# Fitting a minibinder to the strands and loops of Cas2

This site on the CRISPR-associated endoribonuclease Cas2 poses a problem of mixed chemistry. Its strands and loops carry hydrophobic side chains close to charged and polar groups, and a binder has to accommodate them all on one surface.

The target sequence is: MEVTYLVIYDITDDSLRNKVSDTLEDYGLERIQYSAFIGRLKRHRLGSLVEDLKTILNSKKATIDEKRNIQIFPLFELNLKTRIIIDANGGRKDGSKKNEEKRSVHIY

The starting design, a 72-residue minibinder, is: MEFSPEFLRIAEIIGQALSKGNEGISPEEAAEMFIEAYEEVVEESEDEDLDEDEILYRAVKRAANRIRRALN

Computed backbone of the complex, before any changes:
């Protein structure tokens, strides 16, 4: 099963930042802006990605004001809670029946 | 259209990601662009059997491309 992941990072050191972005690209993620990537991964590949990123961030001694932060957001839960349509009052079931069989994204 | 609190939280996160380092757009503006792209992908894919992760993926890419072009 594939899950969409959004990866955001804030890394001061140029060489570490480049290694992180290269690793994300190697996993098939696509850059959507300077420090953000998105892509679909099979859930079991997330573990290896996290370990690779940890290794990169620990490969150099940190300085006092240096940032080394990576956030990974699984977006799969949106499937359960996307768009709520509330048909109140004047809504007969008939009103909601128009084109109902053609709607592919509708959550009650 | 009404969105769940969880969807709006995801849109906020995406807006922060898309606006990071881009002075020409606020996180709120980027989130709105993502929401607009999401609605477009939903409408365009009504006859397709796309899962929600694919819809999200396409919507983020569309919003990112539009932001890049607007700031060019």
């Amino acid at each position: 099963m594939e899950v969409t992941y959004l990866v955001i990072y804030d890394i001061t050191d140029d060489s570490l930042r480049n290694k992180v972005s290269d690793t994300l690209e190697d996993y098939g993620l696509e850059r959507i802006q300077y420090s953000a990537f998105i892509g679909r991964l099979k859930r079991h590949r997330l573990g290896s990605l996290v370990e690779d990123l940890k290794t990169i961030l620990n490969s150099k001694k940190a300085t006092i004001d240096e940032k080394r932060n990576i956030q990974i957001f699984p977006l799969f839960e949106l499937n359960l809670k996307t768009r709520i349509i509330i048909d109140a009052n004047g809504g007969r079931k008939d009103g909601s029946k128009k084109n109902e069989e053609k709607r592919s994204v509708h959550i009650y | 259209m009404e969105f769940s609190p969880e969807f709006l939280r995801i849109a906020e996160i995406i807006g922060q990601a898309l606006s990071k380092g881009n002075e020409g757009i606020s996180p709120e503006e980027a989130a709105e662009m993502f929401i607009e792209a999401y609605e477009e992908v939903v409408e365009e894919s009504e006859d397709e059997d796309l899962d929600e992760d694919e819809i999200l993926y396409r919507a983020v890419k569309r919003a990112a491309n539009r932001i890049r072009r607007a700031l060019n």

All structures and binding outcomes here are computational estimates, and none has been measured. Each round makes replacements in the template, meaning the best design so far. Replaced residues always belong to the binder.

## 1. What does an aromatic ring do at position 53?

The first replacement is Asp53 to Tyr, in helix 3, where the aspartate hydrogen-bonds to target Thr4 and touches Phe76. Predicted affinity is higher, and this becomes the template.

The binder shifts, laying the tyrosine against Cas2's Thr4, Gly39 and Arg40. The broader contact may outweigh the lost hydrogen bonds, though the shift also changes contacts elsewhere.

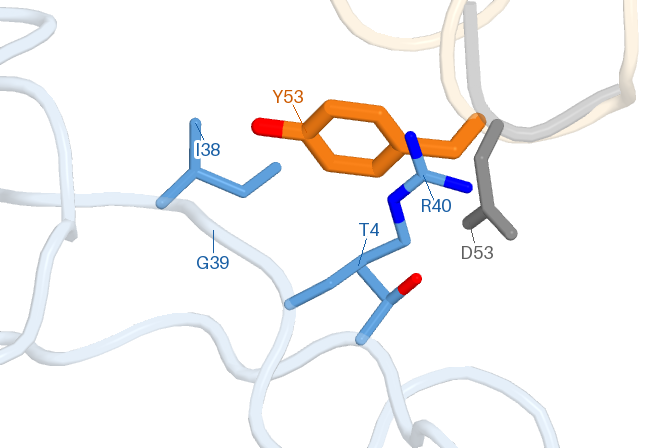
Asp53 (gray) to Tyr (orange) near target Thr4, Gly39 and Arg40 (blue), with the old binder overlaid on the new pose. Only one of the repeated predictions is pictured each time, with dashes for its possible hydrogen bonds; only those that persist from model to model count as bonds in the text.

## 2. How does helix 1 respond to three replacements?

Arg9 to Glu, Ile10 to Met and Ile14 to Val come together. Ile10 rests on target Leu75, Phe76 and Leu78, while Arg9 and Ile14 only graze target Leu78 and Leu6, respectively. The variant is superior by the score, and all three are carried forward.

The pose moves again, with Glu9 meeting target Asn79, Met10 covering target Leu75 and Leu78, and Val14 also reaching Leu75. A closer fit to this loop is plausible, but no single replacement can take the credit.

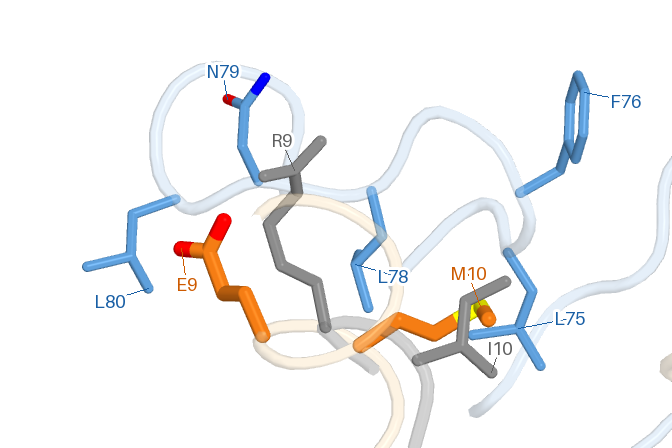
Ile10 to Met and Arg9 to Glu beside target Leu75, Phe76, Leu78 and Asn79.

## 3. What happens when three side chains shrink?

This round combines Ile13 to Ala, Tyr53 to Ser and Glu54 to Ala. In the current template, Ile13 contacts target Phe73 and Leu78, Tyr53 spans target Met1, Val3, Thr4, Leu75 and Phe76, and Glu54 forms a salt bridge with target Arg40. Predicted affinity is lower, so the template stays.

Ser53 hydrogen-bonds to Cas2's Thr4 and Arg40, but the ring's packing, the salt bridge and position 13's reach to Leu78 all disappear. Any of these losses could matter.

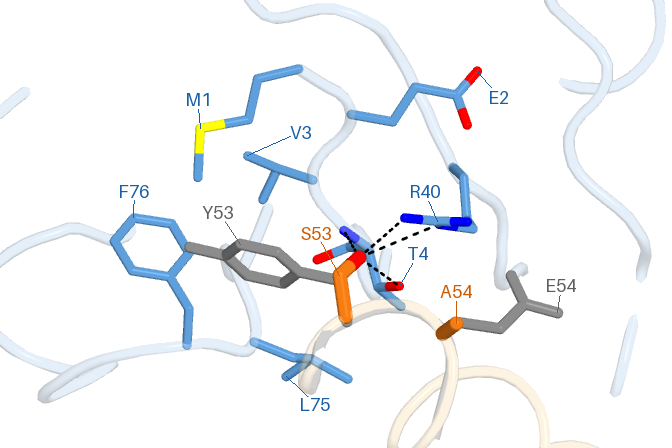
Tyr53 to Ser and Glu54 to Ala, with target Met1, Val3, Thr4 and Arg40.

## 4. How does threonine compare with lysine at position 61?

Lys61 to Thr replaces a helix 3 residue that makes a salt bridge with target Glu30. The result is far inferior by the score.

Threonine only brushes Cas2's Glu30, Ile32 and Ile38. Lysine's reach and positive charge probably explain the difference.

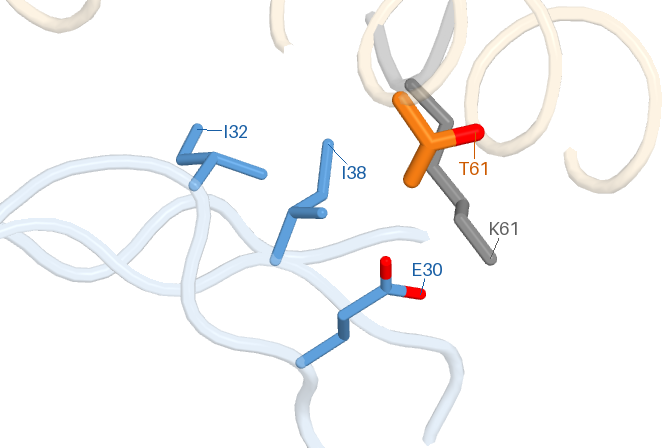
Lys61 to Thr near target Glu30, Ile32 and Ile38.

## 5. What comes of larger side chains at positions 18 and 57?

Leu18 to Tyr is paired with Tyr57 to Trp. Leu18 sits against target Ile32, while Tyr57 hydrogen-bonds to target Glu30 and lies across Ile38, Gly39 and Arg40. Predicted affinity is much lower.

The complex cannot be modelled reliably. Crowding is possible, but neither replacement can be singled out.

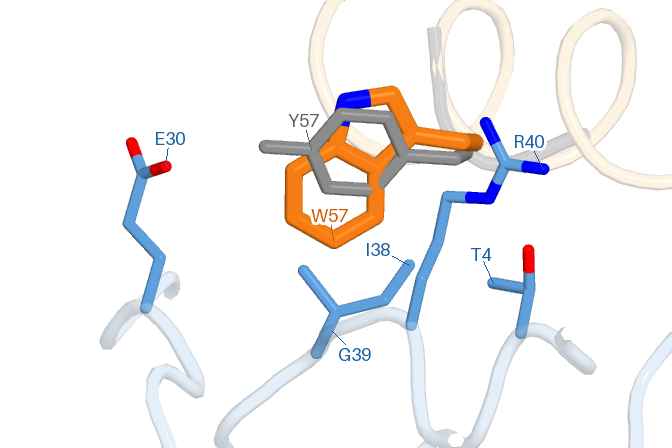
Tyr57 to Trp, with target Glu30, Ile38, Gly39 and Arg40.

## 6. How does a different mix on helix 1 fare?

The replacements are Ile13 to Met, Met10 to Leu and Val14 to Glu. Between them, the old residues cover Cas2's Phe73, Leu75 and Leu78. By the score, this design is far inferior.

With no dependable binding geometry, there are no new contacts to read. The added charge is the most drastic chemical change, making it a suspect.

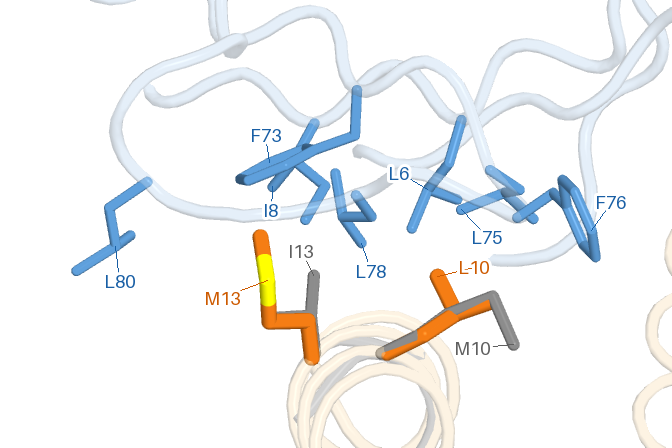
Ile13 to Met and Met10 to Leu, overlaid on the template's pose near target Phe73, Leu75 and Leu78.

## 7. What does glutamate at position 14 do alone?

Val14 to Glu now stands by itself, replacing a side chain that touches target Leu75. Predicted affinity is again much lower.

No trustworthy pose emerges, probably because a carboxylate gives up water to sit against a hydrophobic surface. This replacement could account for round 6, although that does not show the other two were harmless.

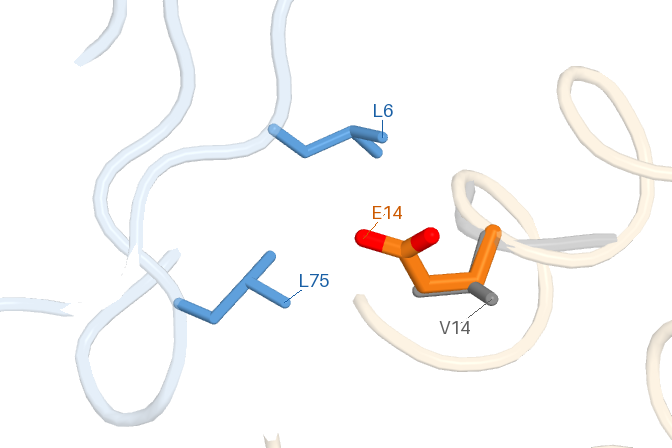
Val14 to Glu, overlaid on the template's pose beside target Leu6 and Leu75.

## 8. How much does the side chain at position 52 matter?

Glu52 to Ala trims a helix 3 residue lying against target Phe76. Predicted affinity is essentially unchanged, and the template keeps glutamate.

Alanine still touches that ring, suggesting the contact does not need the carboxylate.

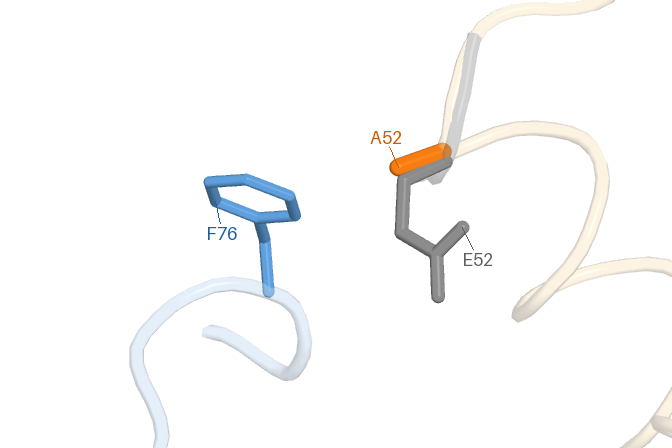
Glu52 to Ala next to target Phe76.

## 9. What follows from changes on both contact helices?

Glu6 to Gln joins Val60 to Ile and Arg68 to Gly. Glu6 has no stable partner, Val60 sits on target Ile32 and Ile38, and Arg68 skims that same Ile32. The combination proves far inferior by the score.

Ile60 retains only target Ile38, Gln6 grazes target Leu78, and Gly68 makes no lasting contact. Binder Val14, Tyr53 and Leu56 also lose packing. Extra bulk may disturb the fit, or glycine may loosen helix 3.

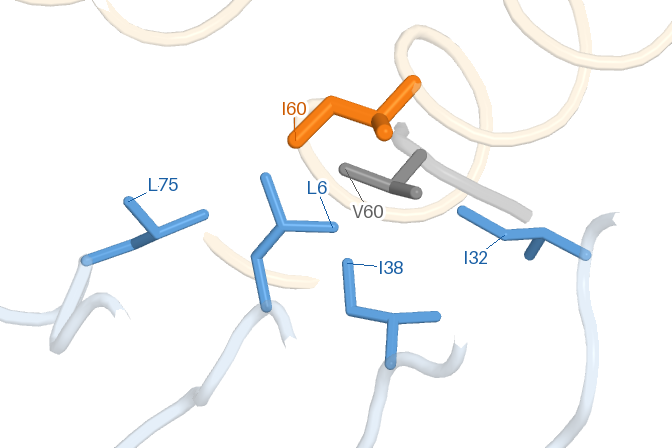
Val60 to Ile among target Leu6, Ile32, Ile38 and Leu75.

## 10. Ring or charge at position 54?

Glu54 to Tyr replaces a salt-bridge partner of target Arg40. The variant has lower predicted affinity.

Tyrosine lies against the arginine, but that contact apparently does not repay the loss of the charge pair.

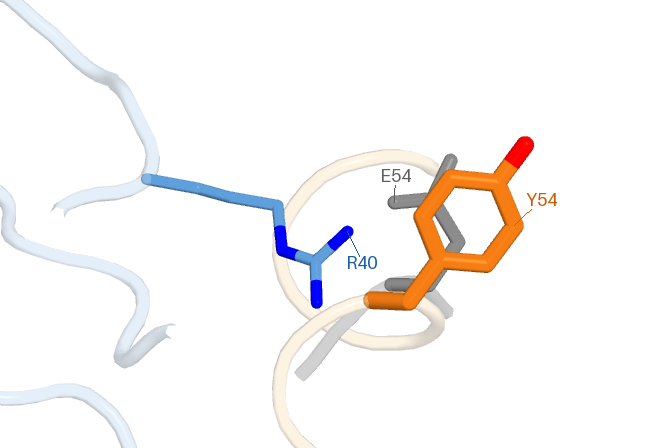
Glu54 to Tyr beside target Arg40.

## 11. How do valine at 13 and methionine at 61 compare?

Ile13 to Val shortens the residue touching target Phe73 and Leu78, while Lys61 to Met neutralizes the partner of target Glu30. The pair is inferior by the score.

Val13 reaches only Cas2's Phe73, and Met61 makes glancing contacts with no salt bridge. This fits a role for charge at 61, though the two effects are not separated.

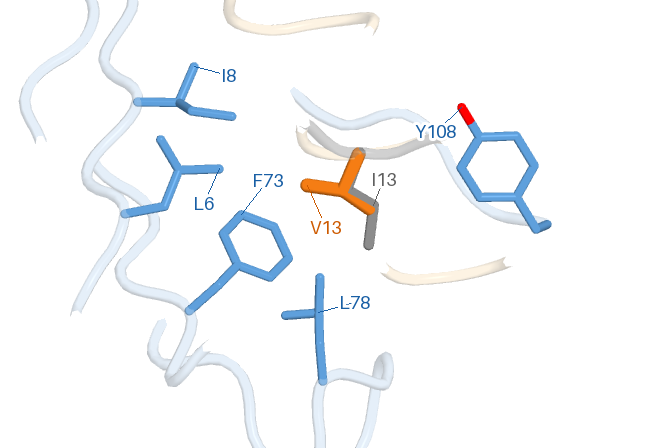
Ile13 to Val, with target Leu6, Ile8, Phe73 and Leu78.

## 12. What does reversing the charge at position 68 do?

Arg68 to Asp alters a helix 3 residue in faint contact with target Ile32. Predicted affinity holds about level, and arginine stays.

Aspartate finds no regular partner, while binder Lys61 gains contact with target Ile38. Position 68 seems too peripheral for its charge to count.

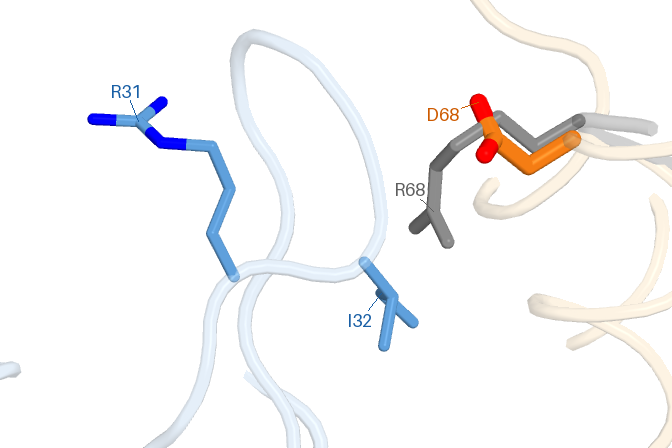
Arg68 to Asp near target Arg31 and Ile32.

## 13. What about aspartate at 9 with histidine at 61?

Glu9 to Asp shortens the neighbor of target Asn79, and Lys61 to His changes the residue paired with target Glu30. Much lower predicted affinity follows.

Asp9 loses its contact, His61 forms no salt bridge, and binder Leu18 leaves target Ile32. Shorter and usually neutral, histidine is probably a poor stand-in for lysine, though Asp9 may contribute.

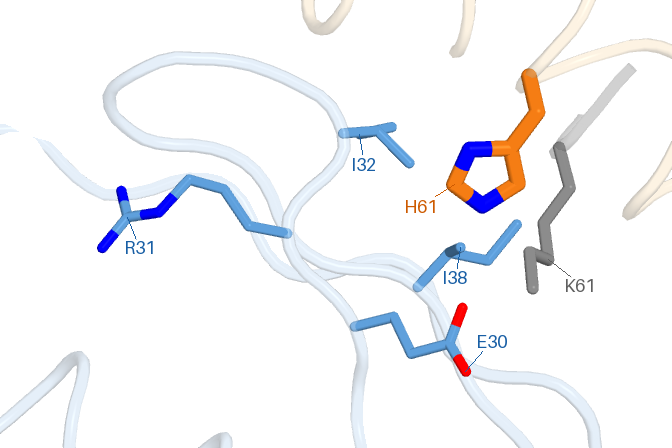
Lys61 to His, with target Glu30, Ile32 and Ile38.

## 14. How does added bulk at 22 and 60 play out?

Asn22 to Tyr changes a loop residue that grazes target Gln33. Val60 to Met changes the residue over target Ile32 and Ile38. Together they are far inferior by the score.

Met60 keeps both neighbors and Tyr22 has no stable one, but the binder shifts, costing its Ile13, Val14 and Leu18 some packing. As in round 9, a larger residue at 60 may be displacing helix 1.

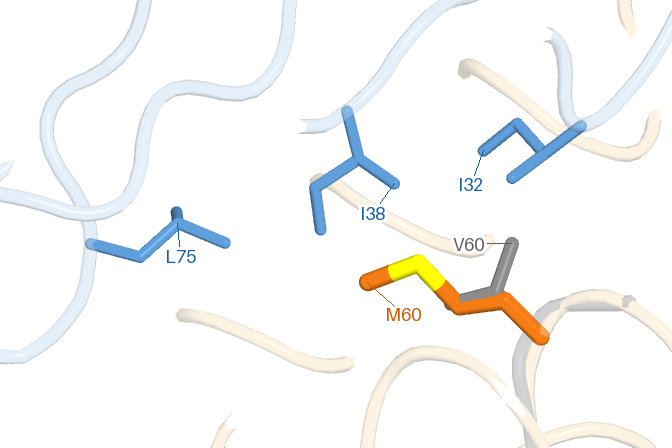
Val60 to Met near target Ile32, Ile38 and Leu75, with the old binder overlaid on the new pose.

## 15. What do two loop replacements change?

Asn22 to Ile comes with Leu50 to Val. Asn22 lightly touches target Gln33, and Leu50 has no consistent contact with Cas2. Predicted affinity is higher, making this the new template.

Ile22 still only skims that glutamine, and Val50 gains no partner. The contacts do not explain the improvement.

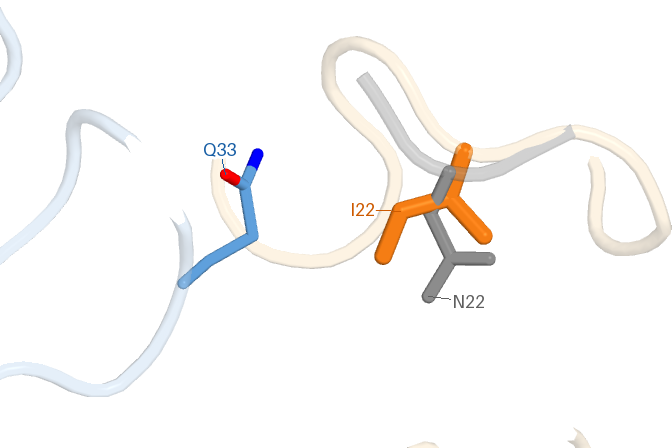
Asn22 to Ile beside target Gln33.

## 16. What does a hydroxyl at position 7 do?

Phe7 to Tyr modifies a helix 1 residue with no persistent target contact. The variant is inferior by the score.

Tyr7 also lacks a partner, but binder Lys20 loses its hydrogen bond to the backbone of target Tyr9. The effect may be indirect, through the binder's own packing.

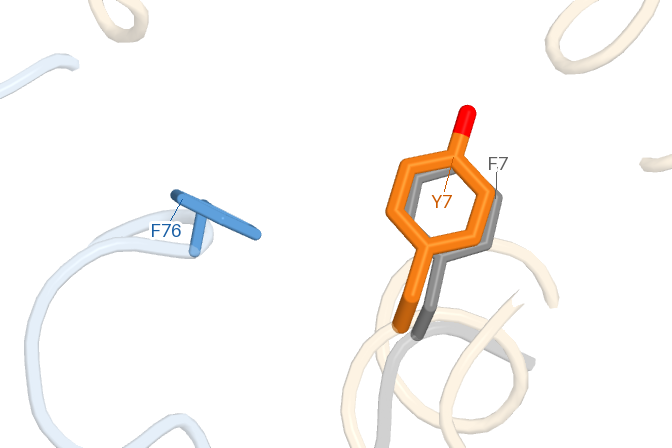
Phe7 to Tyr, with target Phe76.

## 17. What happens when positions 6, 56 and 57 are trimmed?

This round makes Glu6 to Ala, Leu56 to Ala and Tyr57 to Phe. Glu6 brushes target Leu78, Leu56 rests on target Leu75 and Phe76, and Tyr57 hydrogen-bonds to target Glu30. Predicted affinity comes out lower.

Phe57 preserves the ring's packing but loses the hydrogen bond, Ala56 scarcely reaches target Leu75, and Ala6 loses touch. The missing hydroxyl and lost leucine surface are both plausible causes.

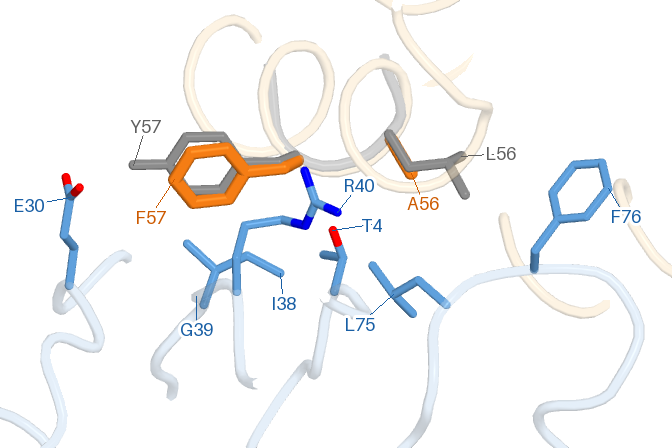
Tyr57 to Phe and Leu56 to Ala near target Glu30, Ile38, Leu75 and Phe76.

## 18. How does the rim respond to new side chains?

Glu6 to Ile, Ile22 to His and Glu52 to Ser are combined. The first two old residues graze target Leu78 and Gln33, respectively, and Glu52 leans on target Phe76. This design is far inferior by the score.

Ile6 now sits firmly against target Leu78 and His22 hydrogen-bonds to target Gln33, while Ser52 loses its contact. These changes do not readily explain so large a drop, and they show that new contacts need not mean a better prediction.

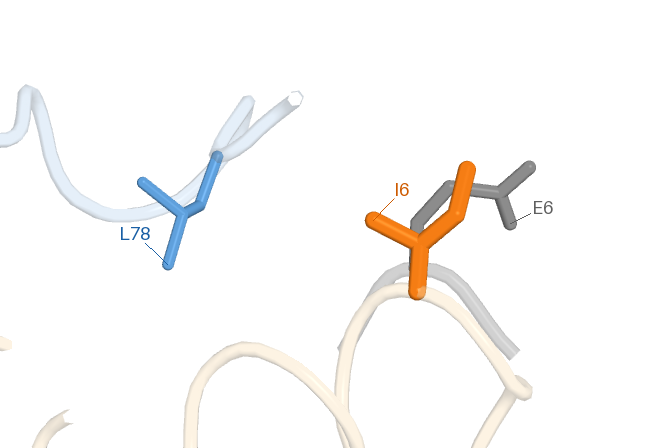
Glu6 to Ile beside target Leu78.

## What does Cas2 ask of a binder?

The best design is the template from round 15: MEFSPEFLEMAEIVGQALSKGIEGISPEEAAEMFIEAYEEVVEESEDEDVDEYEILYRAVKRAANRIRRALN

It carries Arg9 to Glu, Ile10 to Met, Ile14 to Val, Asn22 to Ile, Leu50 to Val and Asp53 to Tyr. Its predicted affinity is far higher than the starting design's, and its interface is modelled with confidence.

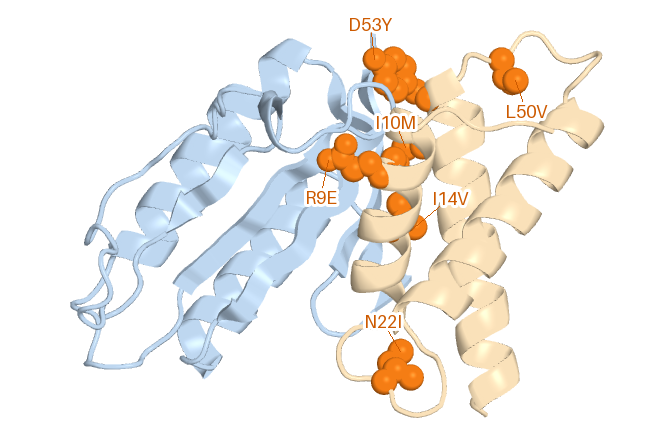
The final complex, with Cas2 in pale blue, the binder in pale orange and side chains that differ from the start as orange spheres.

On helix 1, the predictions favor a hydrophobic face, with Met10, Ile13 and Val14 covering target Phe73, Leu75 and Leu78. Further along, Ala17 fits against target Leu6 and Ile8, and Leu18 against target Ile32. The backbones of binder Ala17 and Lys20 hydrogen-bond to target Gln33.

On helix 3, they favor packing flanked by complementary charges. Tyr53 covers the start of the target chain, Leu56 meets target Leu75 and Phe76, and Tyr57 and a compact Val60 sit over target Ile38. Single replacements support tyrosine at 53, glutamate at 54 facing target Arg40, and lysine at 61 facing target Glu30. Binder Asp51 also pairs with Arg40, while position 52 tolerates alanine and 68 tolerates aspartate.

The predictions argue most clearly against glutamate at 14, giving up the salt bridge at 54 or 61, and tyrosine at 7. Larger residues at 18, 57 or 60 and smaller ones at 13 or 56 also look unfavorable, though that evidence comes only from combined replacements.